The surface that this nanobody covered on its target, the regulator of ribonuclease activity B domain-containing protein from Cellulomonas sp. WB94, was built mostly from β-strands, with a helix and a few loop residues alongside. The strands presented a mixture of aromatic and acidic side chains. All structures and binding outcomes here were computed from modelled complexes, and none was measured.

Target sequence: MEVGAVCPRLRPVDLESLVDQQRQKTAETWSVLLDHGLREGSPLDVETFFFADDEAAAVSLVEALAAEGTTATTESFQAKAGLFRKKTVWAVQADSALPVASLAVLADLTEAMVRQAARAGAVYDGWGAQIPES

Starting nanobody: QVQLVESGGGLVQPGGRLRLSCAASGFIFGGGAMQWYRQSPGTERELVAAIRTGAGYTDYGDSVKGRFTISRDNAKTTVYLEMNSLKPEDTATYYCSARRKGTNYWGRGTQVTVSS

Predicted complex (target, then binder):
């Protein structure tokens, strides 16, 4: 589902629904990783993505992640905000090094990142990973 | 290793359609940005379309807005560019791009030629 508005703020009940949804999406992404040759139990470097519609929220998220030992960066991009209009959106990208990859570990990471985003006033945007060479 | 392989280019008449694909290997995406750029001889490379693969935010260059559509299939690690109402000025090499850990990766490109 595409949303024309960037970074809507979530009500608490909507947050729990989002957590459940994103945990399910992580299970689907995990299946893709396995199909591309990842062995369960291997190390995995994961990138988690976020966006915010103001710089202060993005910086707050980067700082909160750093306080927990997670390296993150932010940069801006332009997004459609309506007919003939664009607005600046801040992307945040966090790196997590997982020593042992499993669905349970990735699902818990997903939930933690969704909740961190909500606390900072940012929006969780999924994750990806580089597939280790065998 | 990250690889991006474009396909689907070719020769079409003005008003024609093409669908480009960018198959990614060496990584999966469930967020982050993927882009299409193009370049013709004697010009600067220009952004054609971009998509954030998680939420699906899109952006388009002014010259292609309304004619081109970017989309993604995260399960197949593939991004598409659907090109309609093609014009001679759309003739270019089209490149797929991804940003990972601050580094931009590029495919080899696929040629699109619009000529009568």
């Amino acid at each position: 589902m595409e949303v024309g508005a960037v970074c809507p703020r979530l009500r608490p009940v909507d947050l729990e629904s989002l957590v459940d949804q994103q945990r399910q999406k992580t299970a689907e992404t995990w299946s893709v990783l396995l199909d591309h040759g990842l062995r369960e139990g291997s190390p995995l470097d994961v990138e988690t993505f976020f966006f915010a519609d103001d710089e202060a929220a993005a910086v707050s998220l980067v700082e909160a992640l750093a306080a927990e030992g997670t390296t993150a960066t932010t940069e801006s991009f332009q997004a459609k905000a309506g007919l003939f209009r664009k607005k600046t959106v801040w992307a945040v990208q966090a790196d997590s090094a997982l020593p042992v990859a499993s669905l349970a570990v990735l699902a818990d990471l997903t939930e933690a990142m969704v909740r961190q985003a909500a606390r900072a006033g940012a929006v969780y945007d999924g994750w990806g990973a580089q597939i280790p060479e065998s | 290793q990250v690889q991006l392989v474009e396909s689907g280019g070719g020769l079409v008449q003005p008003g024609g359609r093409l669908r480009l694909s960018c198959a990614a290997s060496g990584f999966i995406f469930g967020g982050g940005a993927m882009q299409w750029y193009r370049q013709s001889p004697g010009t600067e490379r220009e952004l054609v379309a971009a998509i954030r693969t998680g939420a699906g935010y899109t952006d388009y260059g002014d010259s292609v807005k309304g004619r081109f559509t970017i989309s993604r299939d995260n399960a197949k690690t593939t991004v598409y560019l659907e090109m309609n109402s093609l014009k001679p000025e759309d003739t270019a090499t089209y490149y797929c791009s991804a940003r990972r850990k601050g580094t931009n990766y590029w495919g080899r490109g696929t040629q699109v030629t619009v000529s009568s």

Residues are numbered sequentially along each chain, without an antibody numbering scheme. In the starting model, the binder's first binding loop, CDR1, lay along the target segment from Trp127 to Ile131. CDR2 rested on target Phe51 and Phe77, and the basic residues of CDR3 paired with target Asp45, Glu47 and Glu75. Each variant made one swap in the incumbent, the best design up to that point.

## Variant 1: Gly26Trp

Binder Gly26, in CDR1, made a backbone-to-backbone hydrogen bond with target Ile131. For the Gly26Trp variant, predicted binding was about the same as the incumbent's. The tryptophan kept that bond and leaned on target Glu133, while binder Arg100 gained contact with target Ala129. The added contacts brought no evident benefit, and the swap was not kept.

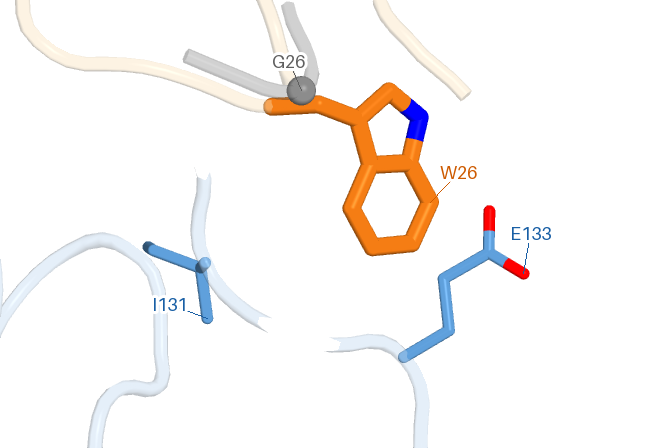
Gly26Trp is shown near target Ile131 and Glu133, with the old side chain in gray, the new one in orange and target residues in blue. Only one of the repeated predictions is pictured each time, with dashes for its possible hydrogen bonds; the text counts only contacts that most of the models share.

## Variant 2: Gly30His

Further along CDR1, the backbone of Gly30 was hydrogen-bonded to that of target Trp127. The thing to know about Gly30His is that it weakened the predicted interaction. The bond disappeared, and the histidine only grazed target Asp125, Gly126 and Trp127. Glycine, with just a hydrogen for a side chain, probably allowed a close approach that histidine could not match. Gly30 stayed.

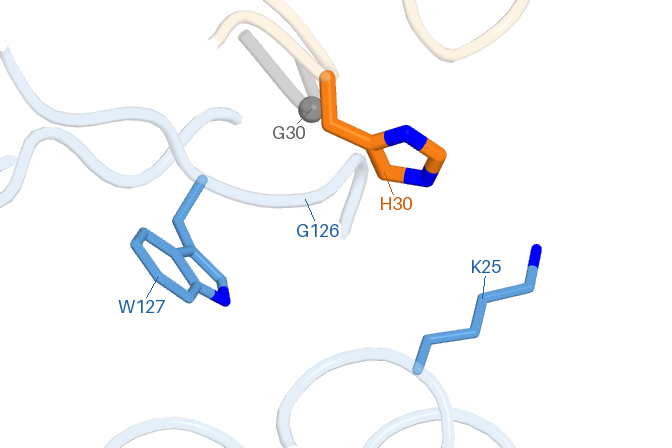
Gly30His is shown with target Lys25, Gly126 and Trp127.

## Variant 3: Lys101Arg

In CDR3, Lys101 formed a salt bridge with target Asp45, lay against target Glu47 and hydrogen-bonded to that glutamate through its backbone. Lys101Arg left the binder predicted to hold the target about as tightly. Arginine preserved the Glu47 contacts and still touched Asp45, but its salt bridge went to target Asp95. Trading one acidic partner for another was apparently an even exchange, and lysine was retained.

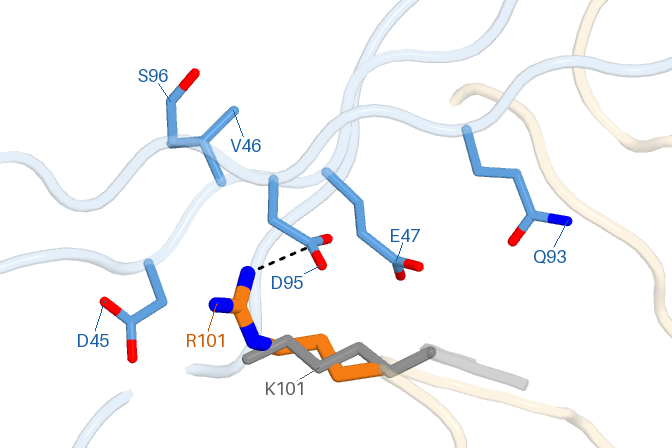
Lys101Arg is shown among target residues including Asp45, Glu47 and Asp95.

## Variant 4: Gly26His

This swap put histidine in place of the CDR1 glycine whose backbone bonded to target Ile131. With Gly26His, the design ranked alongside the incumbent in predicted binding. The hydrogen bond survived and nothing notable was added. Because that bond used only main-chain atoms, a different residue could presumably supply it equally well. The incumbent was unchanged.

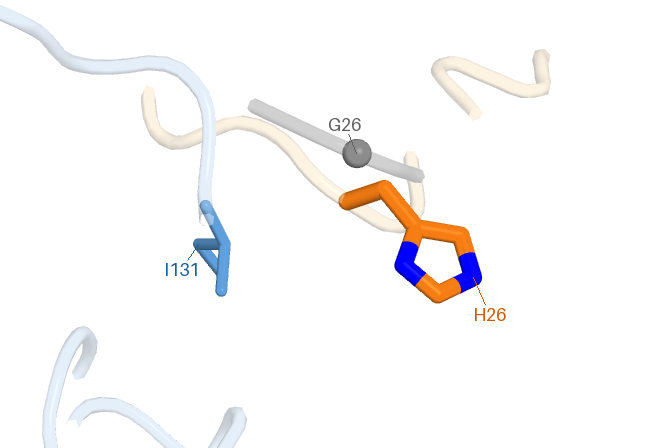
Gly26His is shown beside target Ile131.

## Variant 5: Gly31Asp

Gly31 of CDR1 made only glancing contact with target Phe49, Asp125 and Trp127. For the Gly31Asp variant, predicted binding was far worse. The binder could not be placed reliably on the target, so there were no new contacts to interpret. A side chain here may have crowded the interface or altered the loop, with repulsion from target Asp125 a possible extra cost. The swap was dropped.

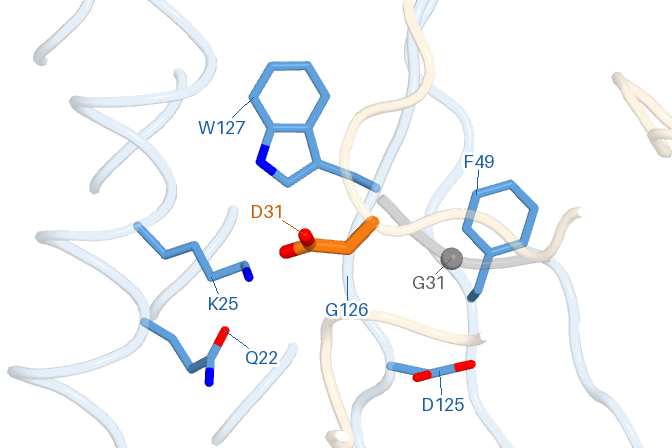
Gly31Asp is shown with target residues including Lys25, Phe49, Asp125 and Trp127.

## Variant 6: Gly31Tyr

The same binder glycine, lightly touching target Phe49, Asp125 and Trp127, next became an uncharged aromatic residue. The main point about Gly31Tyr is that it weakened the modelled interaction. Tyrosine settled against target Asp125 and Gly126, and binder Tyr57 picked up target Lys87. Since a neutral residue also did harm, the loss of glycine's compactness or flexibility seemed a better explanation than charge alone. Gly31 remained.

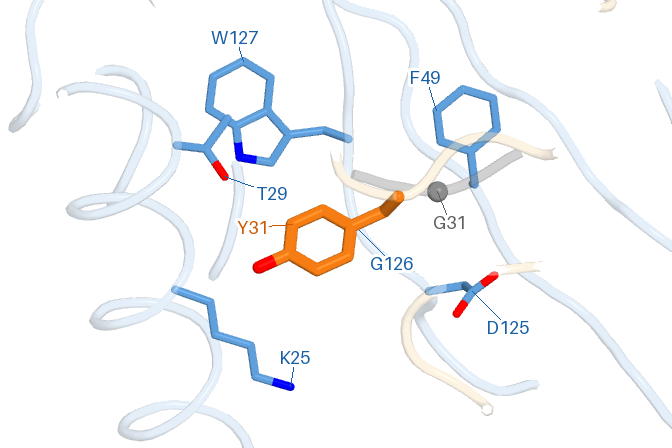
Gly31Tyr is shown with target residues including Phe49, Asp125, Gly126 and Trp127.

## Variant 7: Gly31Glu

Glutamate, one carbon longer than aspartate, then replaced binder Gly31 at its faint contact with target Phe49, Asp125 and Trp127. Gly31Glu left the binder expected to bind far less tightly, and no dependable arrangement of the complex emerged. The extra reach offered no rescue, plausibly because it still put a side chain, and an acidic one, where glycine fitted best. This swap was also discarded.

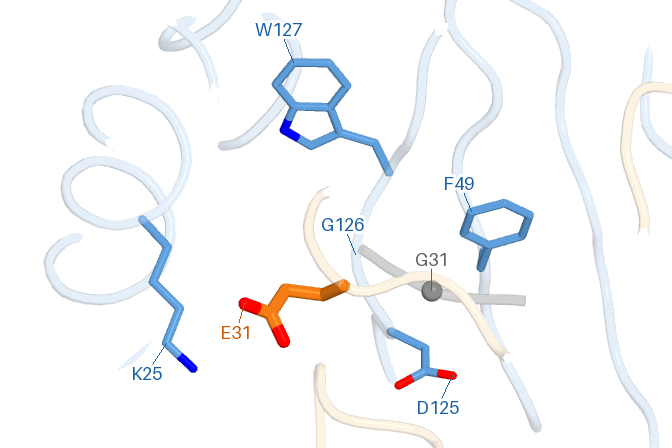
Gly31Glu is shown with target Lys25, Phe49, Asp125, Gly126 and Trp127.

## Variant 8: Gly26Met

Flexible, nonpolar methionine took the place of binder Gly26, the backbone partner of target Ile131. With Gly26Met, the binder was predicted to stand level with the incumbent. Methionine maintained the hydrogen bond and also nestled against Ile131. As with tryptophan, extra packing at this position seemed to count for little, and the starting design remained the incumbent.

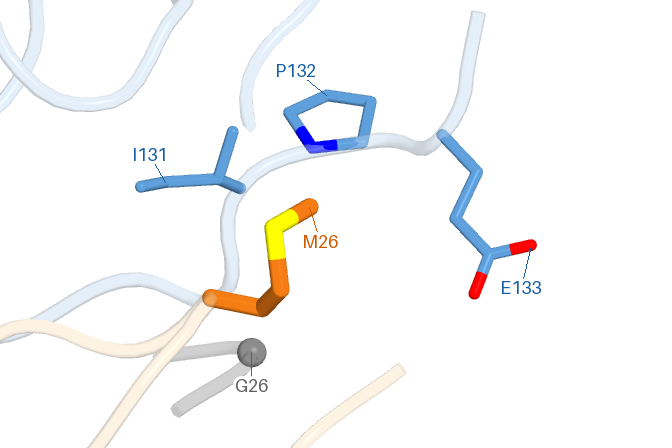
Gly26Met is shown beside target Ile131, Pro132 and Glu133.

## Variant 9: Gly32Pro

Gly32, the last of three consecutive glycines in CDR1, brushed target Phe49 and Asp125. For the Gly32Pro variant, computed binding was worse. Proline rested on Phe49, but binder Lys101 lost its backbone hydrogen bond to target Glu47. The proline ring restricts the main chain, and that constraint may have disturbed how the neighbouring loops sat. The glycine was kept.

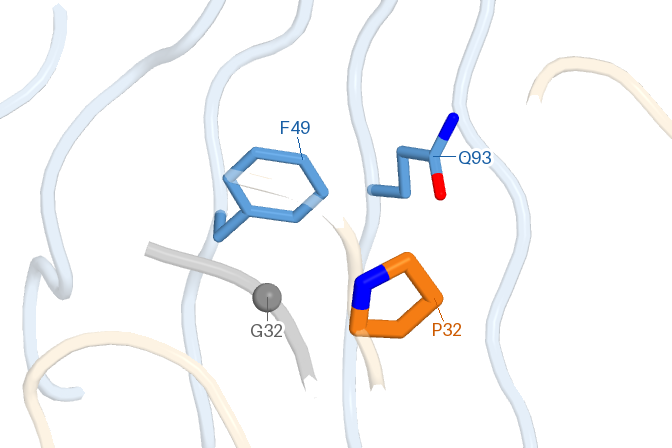
Gly32Pro is shown with target Phe49 and Gln93.

## Variant 10: Arg52Tyr

In CDR2, Arg52 lay against target Phe77. What mattered about Arg52Tyr is that it strengthened the predicted interaction. Tyrosine packed instead against target Phe51 and Asp125. CDR1 gained backbone hydrogen bonds from Gly31 to target Trp127 and from Gly32 to target Asp125, and binder Arg100 met target Phe49.

There were losses too: binder Ala55 left target Phe51, and the salt bridges from binder Asp59 to target Lys86 and from binder Arg100 to target Glu47 disappeared. The aromatic ring probably suited the Phe51 surface and helped CDR1 seat more closely, outweighing those losses. This variant became the incumbent.

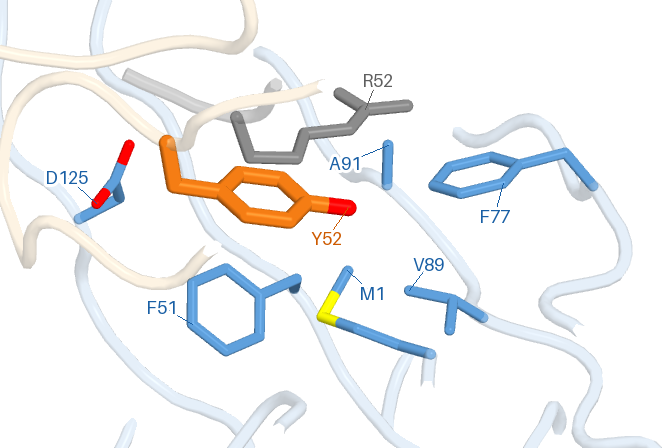
Arg52Tyr is shown with target residues including Phe51, Phe77, Val89 and Asp125.

## Variant 11: Gly26Leu

In the incumbent, now carrying Tyr52, Gly26 still shared a backbone hydrogen bond with target Ile131. Gly26Leu left the binder predicted to hold the target far less tightly. Leucine kept the bond, but the binder shifted. Its Gly31 lost the bond to target Trp127, its Tyr52 left target Asp125, and its Arg99 lost the salt bridge to target Glu75, although its Arg100 regained target Glu47.

The local contacts did not explain the shift. Size alone seemed an unlikely cause, since tryptophan, histidine and methionine had been tolerated, albeit before Tyr52 was present. The swap was rejected.

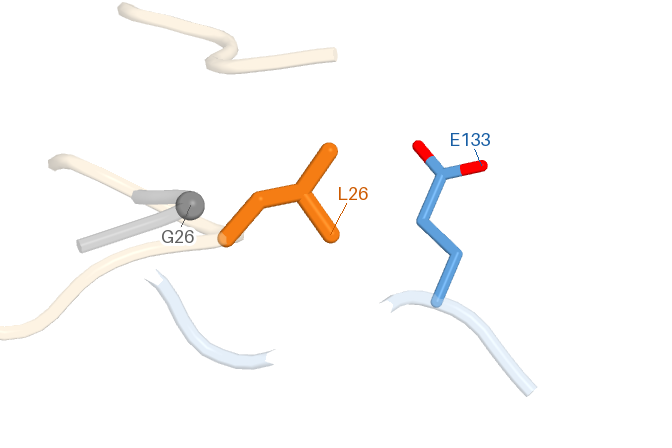
Gly26Leu is shown near target Glu133.

## Variant 12: Thr53Gly

Thr53 of CDR2 had only marginal contact with target Asp125. With Thr53Gly, the design ranked below the incumbent in predicted binding. Glycine touched Asp125 just as lightly, and binder Arg100 recovered its salt bridge with target Glu47, so the contacts did not account for the decline. Threonine may have helped hold the loop's shape, and it was retained.

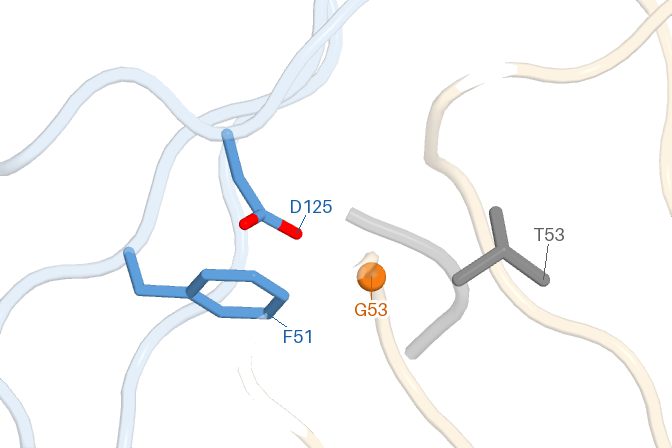
Thr53Gly is shown with target Phe51 and Asp125, with the old binder laid onto the new pose.

## Variant 13: Gly31Gln

Binder Gly31 was by now hydrogen-bonded, backbone to backbone, with target Trp127. For the Gly31Gln variant, expected binding was far worse, and the modelled complex was too uncertain to interpret. Glutamine resembles glutamate without the charge, which supported the inference that this position depended on glycine's small size or backbone freedom. The incumbent stood.

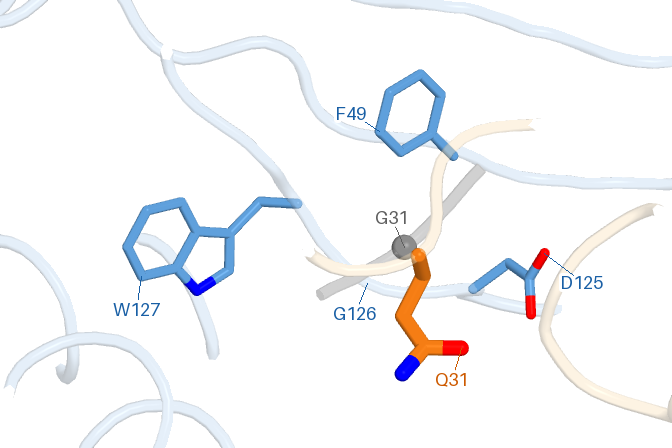
Gly31Gln is shown with target Phe49, Asp125, Gly126 and Trp127.

## Variant 14: Ala55Val

Ala55 of CDR2 hydrogen-bonded to target Asp125 through its backbone. The thing to note about Ala55Val is that it strengthened the computed interaction. Valine kept the bond and packed against both Asp125 and target Phe51, restoring a Phe51 contact that this position had lost with Arg52Tyr. Its compact, branched side chain probably filled space that alanine left open. The design with Tyr52 and Val55 became the incumbent.

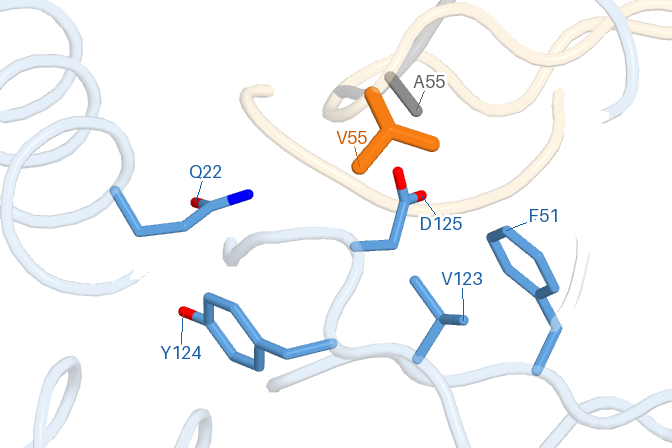
Ala55Val is shown with target Gln22, Phe51, Val123, Tyr124 and Asp125.

## Variant 15: Gly32Pro

Proline was tried again at binder Gly32, whose backbone now bonded to target Asp125. In this setting, Gly32Pro left the binder predicted to bind far less tightly. Proline again met target Phe49, but the hydrogen bond vanished and the binder moved. Binder Val2 came away from target Gln130, and binder Val55 no longer packed against Asp125.

New contacts, including a backbone hydrogen bond from binder Gly54 to target Gln22, did not compensate. Proline is rigid and lacks a backbone NH, and it may have cost more here because there was now a hydrogen bond to lose. The swap was not kept.

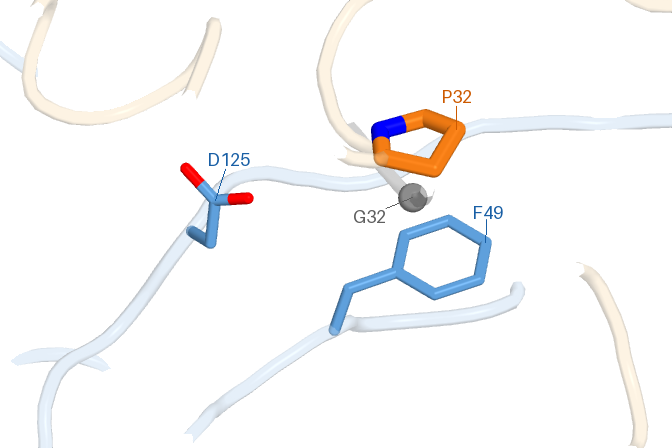
Gly32Pro is shown with target Phe49 and Asp125.

## Variant 16: Val55Arg

Binder Val55 lay against target Phe51 and Asp125, with its backbone bonded to the latter. With Val55Arg, the binder fell below the incumbent in predicted binding. Arginine kept the Asp125 contacts and hydrogen-bonded to the backbone of target Tyr124, but gave up Phe51. Elsewhere, binder Tyr57 reached Phe51 and binder Arg100 paired with target Glu47. A long, charged side chain apparently suited this spot less than a short, nonpolar one, so valine stayed.

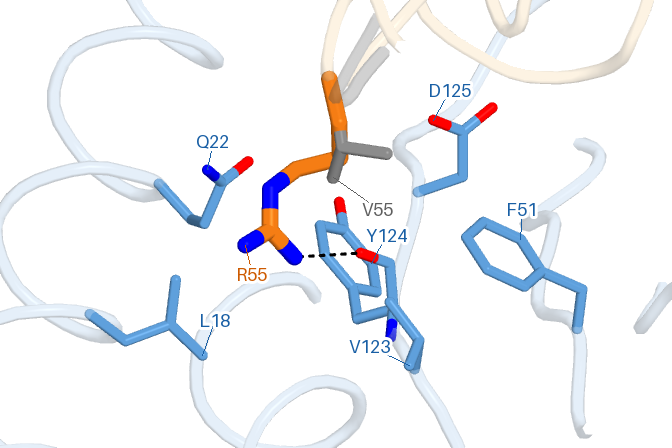
Val55Arg is shown with target residues including Phe51, Tyr124 and Asp125.

## The resulting design

The best design carried Arg52Tyr and Ala55Val. It was predicted to bind far better than the starting nanobody, and its interface was modelled with confidence.

Final sequence: QVQLVESGGGLVQPGGRLRLSCAASGFIFGGGAMQWYRQSPGTERELVAAIYTGVGYTDYGDSVKGRFTISRDNAKTTVYLEMNSLKPEDTATYYCSARRKGTNYWGRGTQVTVSS

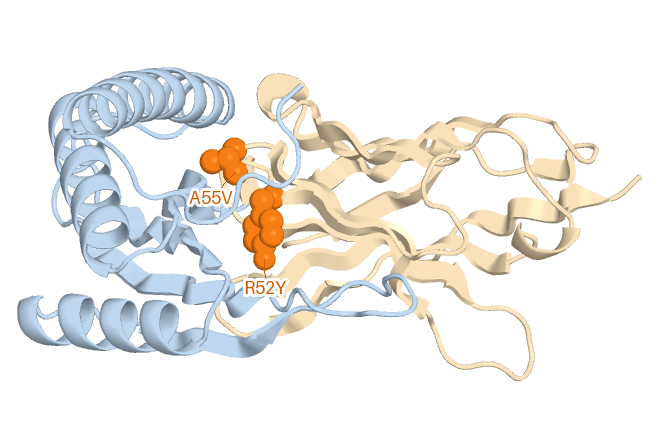
The whole final complex is shown with the target in pale blue, the binder in pale orange and the side chains that differ from the start as orange spheres.

## What this target wanted

The predictions favored a CDR1 that bound largely through its backbone, with binder Gly26, Ile28, Gly30, Gly31 and Gly32 hydrogen-bonding along the target stretch from Asp125 to Ile131. Glycine was preferred at binder positions 30 to 32 over every replacement tried. Binder Ile28, never varied, also packed against Val32, Leu33 and His36 of the target helix.

In CDR2, the predictions favored an aromatic residue at position 52 and a compact hydrophobic one at 55, both against target Phe51 and Asp125, with threonine kept at 53. In CDR3, Arg99 paired with target Glu75, Arg100 lay on target Phe49 and Lys101 held target Glu47. Of these, only position 101 was varied, and arginine served about as well as lysine.

The models argued against side chains or proline in the binder's glycine run, arginine at 52 or 55, and glycine at 53. Enlarging binder position 26 brought no predicted gain, and leucine there was costly. Overall, the predictions favored snug packing around target Phe51 that left the backbone hydrogen bonds of CDR1 intact.